# Nanobody variants against a Flexistipes response regulatory domain

The target is a response regulatory domain-containing protein from Flexistipes.

Target sequence: MKILLVDDEKHFKNIFSILSRKYKFQFECAENIKEAIRLIKLHNFDLAVIDYSLPDGNGTELNRFIKLNHPSLKTALSTGYTDMVENTANGDFDYYIRKDRIVLFMEKHLNN

Starting nanobody, numbered sequentially along the chain: EVQLVESGGGLVQAGGSLRLSCVASGISISNSNMAWYRQPPGNERDWVATIIDGRLFYADSVKGRFTVSRDNAKNTLYLQMNSLEPEDTATYYCWDSDRKIWGQGTLVTVSS

Co-folded model of the target and the binder:
């Protein structure tokens, strides 16, 4: 299983590194939308975990690109306490995750 | 008005212990995704430890020596640092990932 993490906070990259050793999955990390698109074109990911707030836009912009160009790539939107998101802006993700519950989501998803 | 204030830093001999505190005001951190970072002199901030969803993650360099805990009644995050080494010398910062707020930092100097 190969996972794309799209998040500009370094501690999530470190947490995913620990989880990847424990649950034996592969992952790549992108800190912005532009880098995420490059990685998606180079690799076959099974899941993209996408932070809503990114330096060069929001996660819904990336999801729109993914659904148009890579429809088999499943997507999860990760939102923090300060990410005030309209319900219409949250459409089309396969999963919706509170950022404070991301570890539980990963453990559940990886055990299936 | 929302602040994270670290304290408990100082000068300590190698092999010694310190306990850092991060007191939050204007917000509750009882369920927040929180982390400790450190910035060694002349270097970038490095991740130290995270508490997320009641789970603890540590950088390899501090695992087994440092312990994170949280006292919800005091709205305080702690970092217990044992078996300190000169390489642990840094300014330590508390980070609230949900609200994207840094503390001011507290200096720890470990002398050989």
């Amino acid at each position: 299983m190969k996972i794309l993490l799209v998040d500009d906070e370094k501690h999530f990259k470190n947490i995913f590194s620990i989880l990847s050793r424990k649950y034996k999955f592969q992952f790549e990390c992108a800190e912005n939308i532009k880098e995420a698109i490059r990685l998606i074109k180079l690799h076959n990911f099974d899941l993209a975990v996408i932070d809503y707030s990114l330096p060069d836009g929001n996660g819904t912009e990336l999801n729109r690109f993914i659904k148009l160009n890579h429809p088999s790539l499943k997507t999860a939107l990760s939102t923090g306490y300060t990410d005030m998101v309209e319900n219409t802006a949250n459409g089309d993700f396969d999963y919706y995750i509170r950022k404070d519950r991301i570890v539980l989501f990963m453990e559940k998803h990886l055990n299936n | 008005e929302v602040q994270l204030v670290e304290s408990g830093g100082g000068l300590v001999q190698a092999g010694g212990s310190l306990r850092l505190s991060c007191v939050a005001s204007g917000i509750s951190i009882s369920n927040s995704n929180m982390a400790w970072y450190r910035q060694p002199p002349g270097n970038e901030r490095d991740w130290v430890a995270t508490i997320i969803d009641g789970r603890l993650f540590y950088a390899d360099s501090v695992k087994g020596r440092f312990t994170v805990s949280r006292d919800n009644a005091k709205n305080t995050l702690y970092l217990q640092m044992n078996s300190l080494e000169p390489e642990d010398t840094a300014t330590y910062y508390c980070w609230d990932s949900d609200r994207k707020i840094w503390g001011q930092g507290t200096l720890v100097t470990v002398s050989s």

All structures and binding effects described here are computed rather than measured.

## Round 1

With arginine in place of Asn31 and serine in place of Ala35, both in CDR1, the variant is predicted to outperform the starting binder. Old and new side chains alike only graze the target, position 31 at Asp100 and position 35 at His11. The binder's Asn33 gains a hydrogen bond to target His11, while its Thr50 and Ser97 lose theirs. These contacts do not clearly explain the gain. Both changes are carried forward.

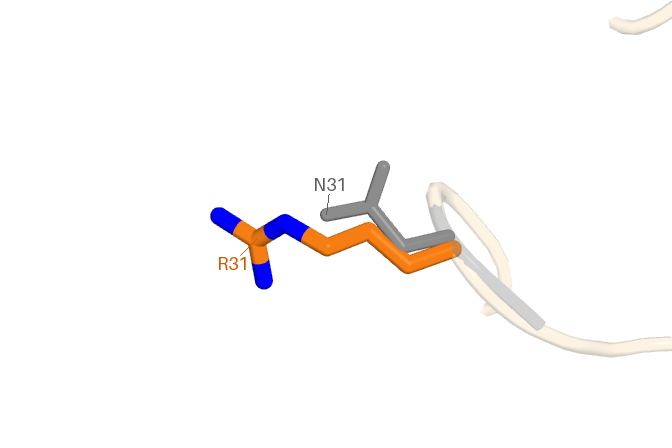
Arginine in place of Asn31, with no target residue near enough to draw; close-ups show old side chains gray, new ones orange and target residues blue. Throughout, dashed lines are the polar contacts of just the one model drawn; a bond that most other predictions lack is treated as absent in the text.

## Round 2

Following the introduction of valine in place of Phe57, methionine in place of Arg99 and alanine in place of Lys100, the modelled complex is far less stable, with no reliable binding pose. In the best design so far, Phe57 of CDR2 rests on the target's helical residues Ile15, Ile18, Leu19 and Val103, whereas the two CDR3 residues make only marginal contact. Valine may be too small to cover that hydrophobic patch. None of the changes is kept.

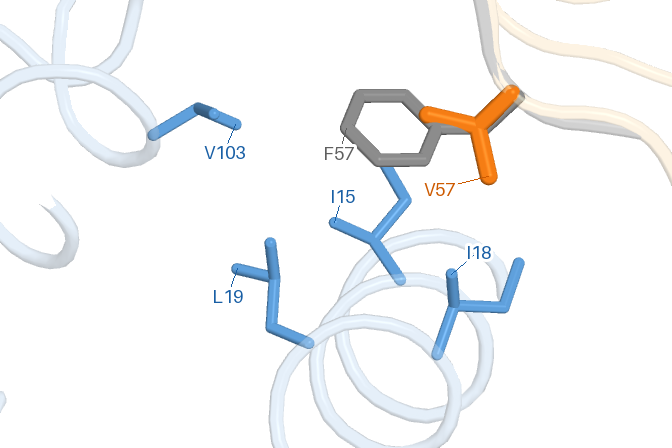
Valine in place of Phe57, laid onto the earlier pose beside target Ile15, Ile18, Leu19 and Val103.

## Round 3

With asparagine in place of Asp53, lysine in place of Arg55 and leucine in place of Phe57, the predicted association deteriorates sharply, and no dependable pose emerges. In the best design so far, Asp53 and Arg55 form salt bridges with target Arg101 and Glu107. Asparagine removes a charge, lysine shortens the reach of another, and leucine lacks the flat ring. Their effects cannot be separated, and all are discarded.

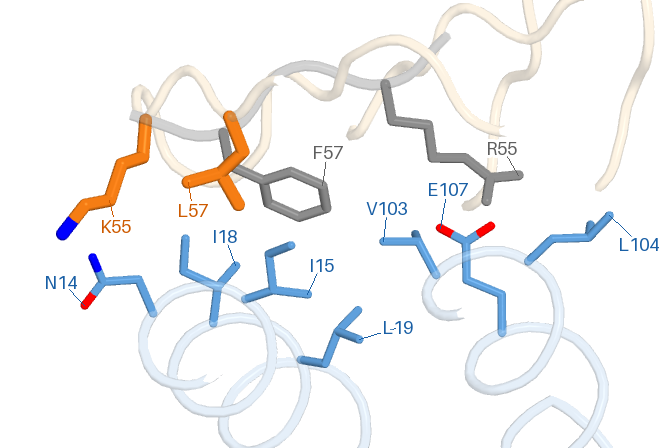
Leucine in place of Phe57 and lysine in place of Arg55, near target Ile15, Ile18, Val103 and Glu107.

## Round 4

Should lysine in place of Arg55, tyrosine in place of Phe57 and isoleucine in place of Ser97 be adopted, the target is expected to be held much more weakly. The variant cannot be placed with confidence. Isoleucine cannot reproduce the hydrogen bond from Ser97 in CDR3 to target Glu9, and tyrosine may bring a hydroxyl into nonpolar surroundings. The best design so far stands.

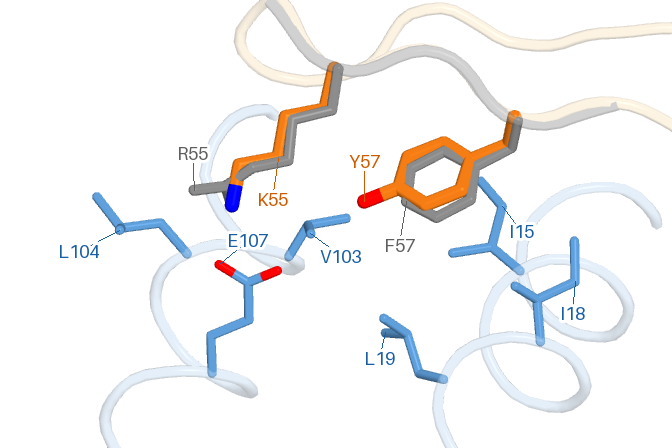
Tyrosine in place of Phe57 and lysine in place of Arg55, laid onto the earlier pose near target Ile15, Ile18, Val103 and Glu107.

## Round 5

The variant with glycine in place of Ser35, valine in place of Ile52 and tryptophan in place of Phe57 is predicted to underperform the best design so far by a wide margin, and its pose is uncertain. Ser35 contributes little direct contact, but Ile52 in CDR2 lies against target Phe12, Asp100 and Val103. Shrinking this side chain while enlarging the ring at 57 plausibly spoils the hydrophobic fit. The changes are dropped.

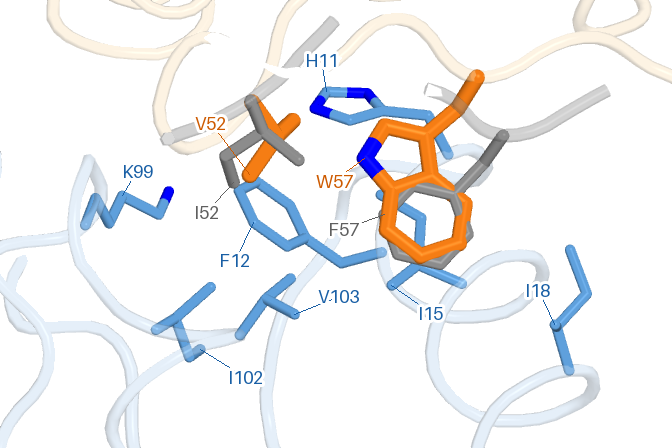
Valine in place of Ile52 and tryptophan in place of Phe57, near target Phe12, Ile15, Ile18 and Val103.

## Round 6

Following a switch to alanine in place of Ser35 and leucine in place of Phe57, the computed complex is much less stable and has no convincing pose. Alanine merely restores the starting residue, which grazed target His11, so leucine is the likelier cause. Hydrophobicity alone appears insufficient at 57, where the patch may need phenylalanine's shape. Neither change is retained.

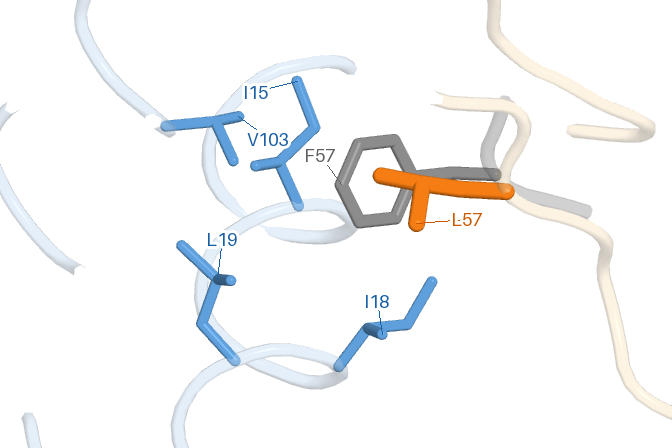
Leucine in place of Phe57, beside target Ile15, Ile18, Leu19 and Val103.

## Round 7

With histidine in place of Asn33 and arginine in place of Asp98, the predicted association improves. His33 in CDR1 preserves the hydrogen bond to target His11, adds one to Asp100 and sets its ring against Phe12. In CDR3, Asp98 sat near the like-charged target Asp100, whereas Arg98 rests on Tyr81. Added contact and relief of repulsion may both help, outweighing a lost hydrogen bond from binder Trp95 to target Glu9. This variant becomes the best design so far.

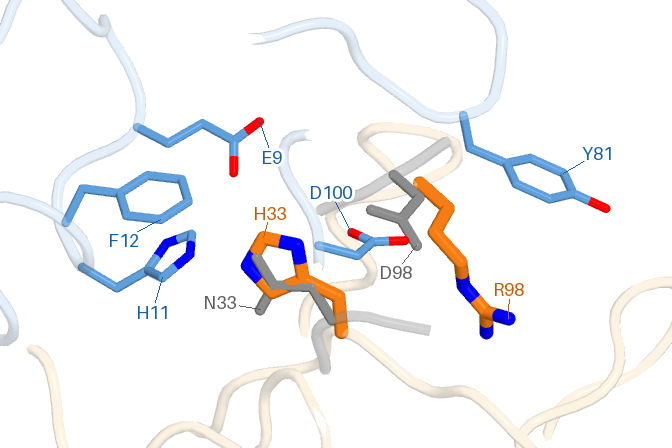
Histidine in place of Asn33 and arginine in place of Asp98, with target Glu9, His11, Phe12, Tyr81 and Asp100.

## Round 8

Should proline in place of Asp53, tyrosine in place of Phe57 and asparagine in place of Arg99 be adopted, the predicted hold on the target becomes far weaker, without a trustworthy pose. Proline cannot form the salt bridge to target Arg101 and may distort CDR2. Asparagine offers less surface than Arg99 for contact with target Tyr81, and the ring at 57 again gains a polar group. All are set aside.

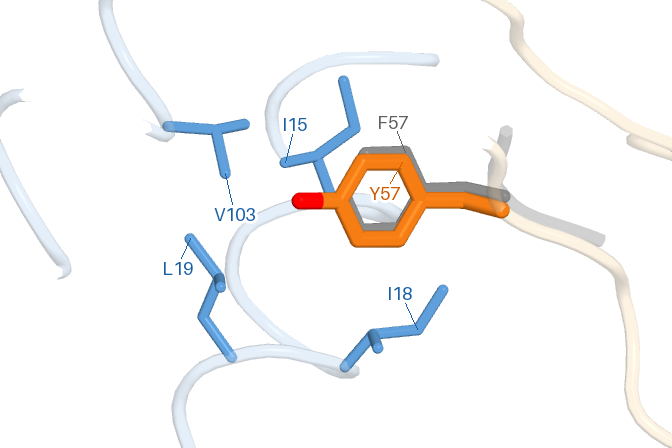
Tyrosine in place of Phe57, beside target Ile15, Ile18, Leu19 and Val103.

## Round 9

The variant with arginine in place of Trp95 and arginine in place of Lys100 falls far below the best design so far in predicted binding, and no reliable pose is found. Trp95 only brushes target Glu9 and His11, while Lys100 lies near the like-charged target Lys99. Such slight contacts explain little, although the tryptophan may support the shape of CDR3. Neither change is kept.

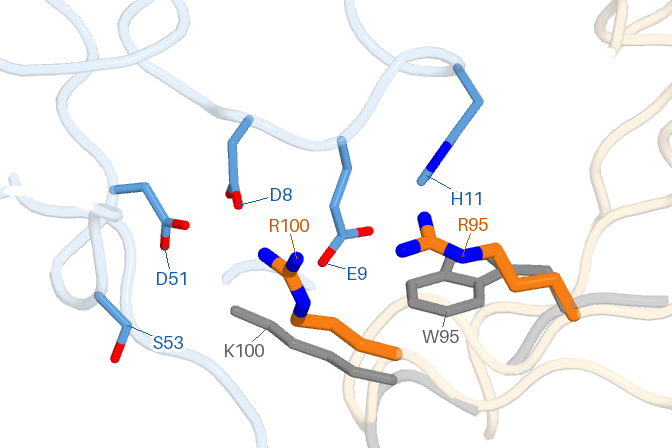
Arginine in place of both Lys100 and Trp95, laid onto the earlier pose near target Asp8, Glu9, His11, Asp51 and Ser53.

## Round 10

Following the introduction of serine in place of Arg55 and serine in place of Trp95, the modelled complex is far less stable and its arrangement unresolved. Arg55 lies against target Val103 and pairs with Glu107, roles for which serine lacks both length and charge. Losing the bulk of Trp95 may also matter. The best design so far is unchanged.

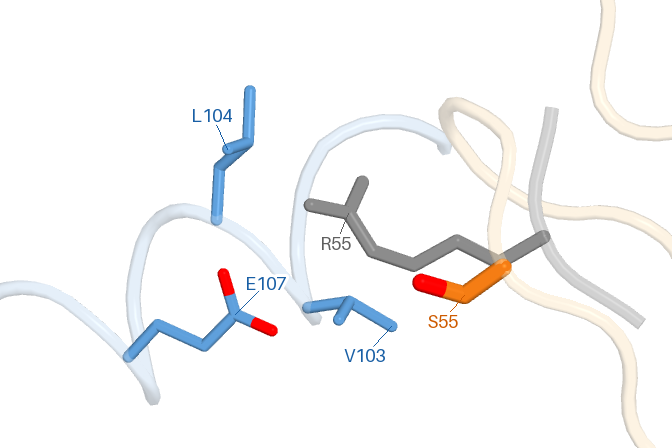
Serine in place of Arg55, with target Val103, Leu104 and Glu107.

## Round 11

With methionine in place of Ile52 and asparagine in place of Arg98, the computed association deteriorates greatly. Met52 keeps isoleucine's partners and also reaches target Ile15 and Ile102, and Asn98 still meets Tyr81. Elsewhere, binder Phe57 loses target Leu19, His33 settles against His11, and Trp95 regains its hydrogen bond to Glu9. The contacts do not account for so large a decline, though methionine's flexibility or the lost positive charge could contribute. Both changes are discarded.

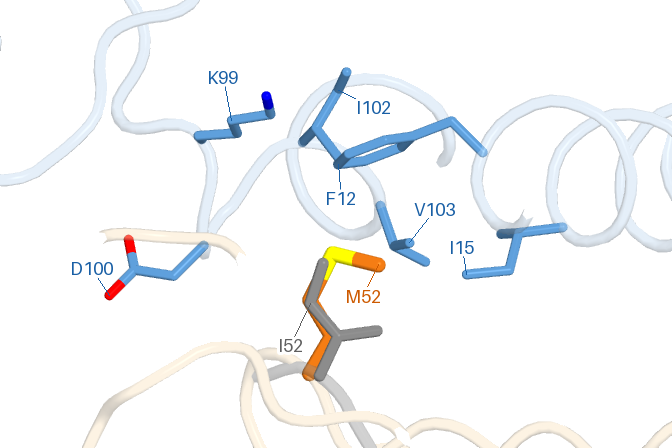
Methionine in place of Ile52, with target Phe12, Ile15, Asp100, Ile102 and Val103.

## Round 12

Should phenylalanine in place of Asp53 and alanine in place of Ser97 be adopted, the target is expected to be held far more loosely, with no well-defined pose. Neither new side chain can make its predecessor's polar contact, to target Arg101 and Glu9 respectively. A bulky ring may also fit poorly beside the target's charged loop. Neither change goes forward.

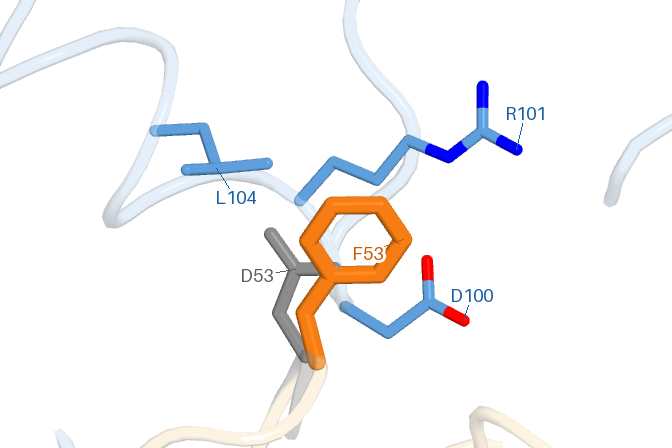
Phenylalanine in place of Asp53, with target Asp100, Arg101 and Leu104.

## Round 13

The variant with aspartate in place of His33 and leucine in place of Phe57 is predicted to bind much less well than the best design so far, and lacks a credible pose. Aspartate removes the ring that meets target Phe12 and would put a negative charge near target Asp100. Since leucine at 57 has already accompanied large losses, the cost of aspartate itself is unknown. Both are dropped.

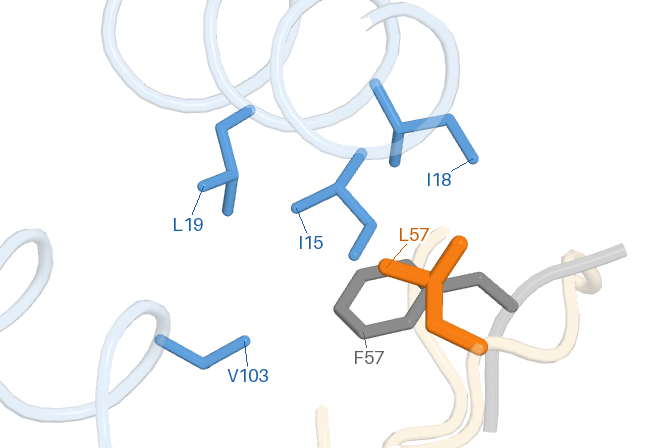
Leucine in place of Phe57, near target Ile15, Ile18, Leu19 and Val103.

## Round 14

Following a switch to asparagine in place of Asp53, tyrosine in place of Ser97 and tryptophan in place of Arg98, the predicted complex is much less stable. Asn53 trades the salt bridge with target Arg101 for contact with Asp100. Tyr97 gives up the hydrogen bond to target Glu9, spreads over Glu9, His11 and Phe12, and hydrogen-bonds to Lys99. Trp98 leaves target Tyr81 for Gly80, Lys99 and Asp100.

Binder Lys100 gains a salt bridge to target Glu9, but Ile52 loses Val103 and Phe57 loses Leu19. The large CDR3 rings may therefore nudge CDR2 off the hydrophobic patch. The changes are not retained.

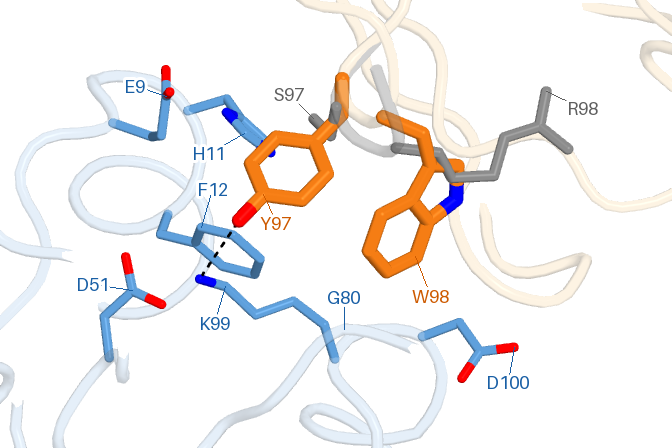
Tyrosine in place of Ser97 and tryptophan in place of Arg98, with target Glu9, His11, Phe12, Gly80, Lys99 and Asp100.

## Round 15

With arginine in place of Ser35 and phenylalanine in place of Arg98, the modelled association worsens markedly, and the binder cannot be positioned reliably. Ser35 sits at the edge of target His11, where a long, charged side chain may lack room. Phenylalanine could in principle stack on target Tyr81, but it removes the charge of Arg98. The best design so far stands.

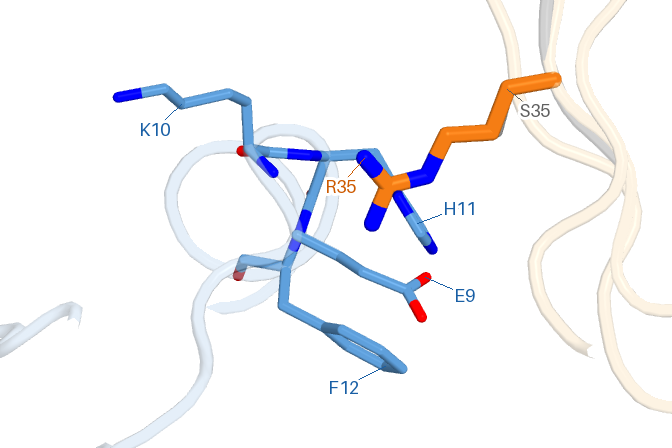
Arginine in place of Ser35, laid onto the earlier pose near target Glu9, Lys10, His11 and Phe12.

## Round 16

Should alanine in place of Ser32, asparagine in place of Asp53 and methionine in place of Arg99 be adopted, the target is predicted to be held more tightly. Position 32 makes no persistent contact before or after. Asn53 forfeits the salt bridge and only skims target Asp100, Arg101 and Leu104. Met99 keeps the contact with target Tyr81 and extends to Thr82, which may suit its flexible, nonpolar chain. Binder Trp95 also recovers its hydrogen bond to target Glu9.

No single change can be credited, but the Arg101 salt bridge appears dispensable, and the losses in earlier rounds with Asn53 or Met99 probably arose from accompanying changes. All three are carried forward.

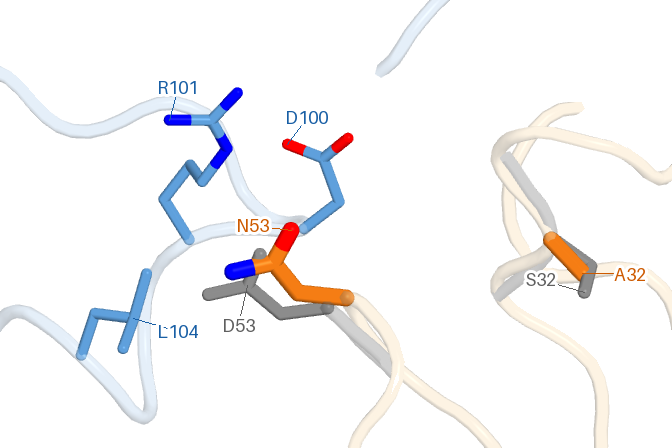
Asparagine in place of Asp53 and alanine in place of Ser32, with target Asp100, Arg101 and Leu104.

## Round 17

The variant with glycine in place of Asn53, glutamate in place of Tyr58 and proline in place of Lys100 is predicted to underperform the best design so far severely, with no dependable pose. The old residues contribute little directly: Asn53 is peripheral, Tyr58 grazes target Ile18, and Lys100 lies near the like-charged target Lys99. The contacts leave the loss unexplained, though glycine and proline could alter the shapes of CDR2 and CDR3. None is kept.

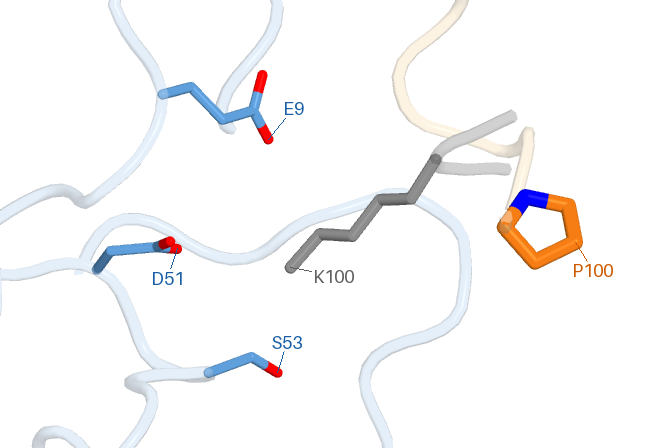
Proline in place of Lys100, laid onto the earlier pose near target Glu9, Asp51 and Ser53.

## Final design and target preferences

The best design overall comes from round 16: EVQLVESGGGLVQAGGSLRLSCVASGISISRAHMSWYRQPPGNERDWVATIINGRLFYADSVKGRFTVSRDNAKNTLYLQMNSLEPEDTATYYCWDSRMKIWGQGTLVTVSS

It carries Arg31, Ala32, His33, Ser35, Asn53, Arg98 and Met99. Its interface is modelled with confidence, and its predicted binding is far better than that of the starting nanobody.

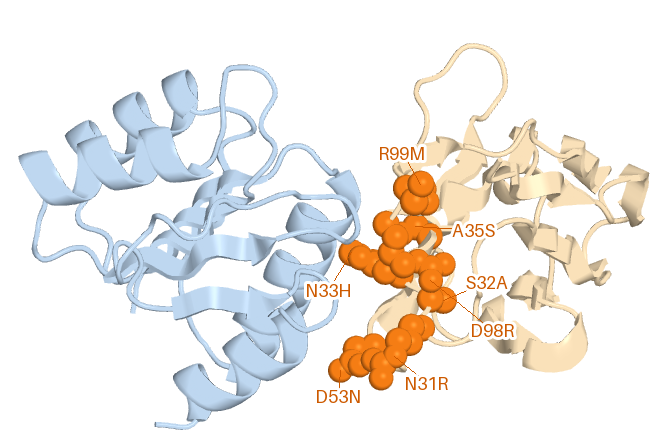
The final complex, with the target pale blue, the binder pale orange and side chains that differ from the start as orange spheres.

The predictions favor a closely fitted hydrophobic center, with binder Phe57 on target Ile15, Ile18 and Val103, and binder Ile52 on target Phe12 and Val103. Framework Trp47 adds packing on target His11, Asn14 and Ile18. Around this center, they favor polar partners for the target's His11 and Glu9, supplied by binder His33, Tyr37, Trp95 and Ser97. Salt bridges run from binder Arg55 to target Glu107 and from binder Asp60 to target Arg21. Long side chains, Arg98 and Met99, suit the target's Tyr81 loop, while position 53 accepts a neutral amide.

Because every variant combines changes, the cautions are inferences. The predictions disfavor replacing Phe57 most consistently, and also argue against altering Ile52, Arg55, Trp95, Ser97 or Arg98. Acidic side chains near target Asp100, bulk at binder positions 35 and 97, and prolines in the binding loops appear best avoided, and extra contacts alone do not ensure better predicted binding.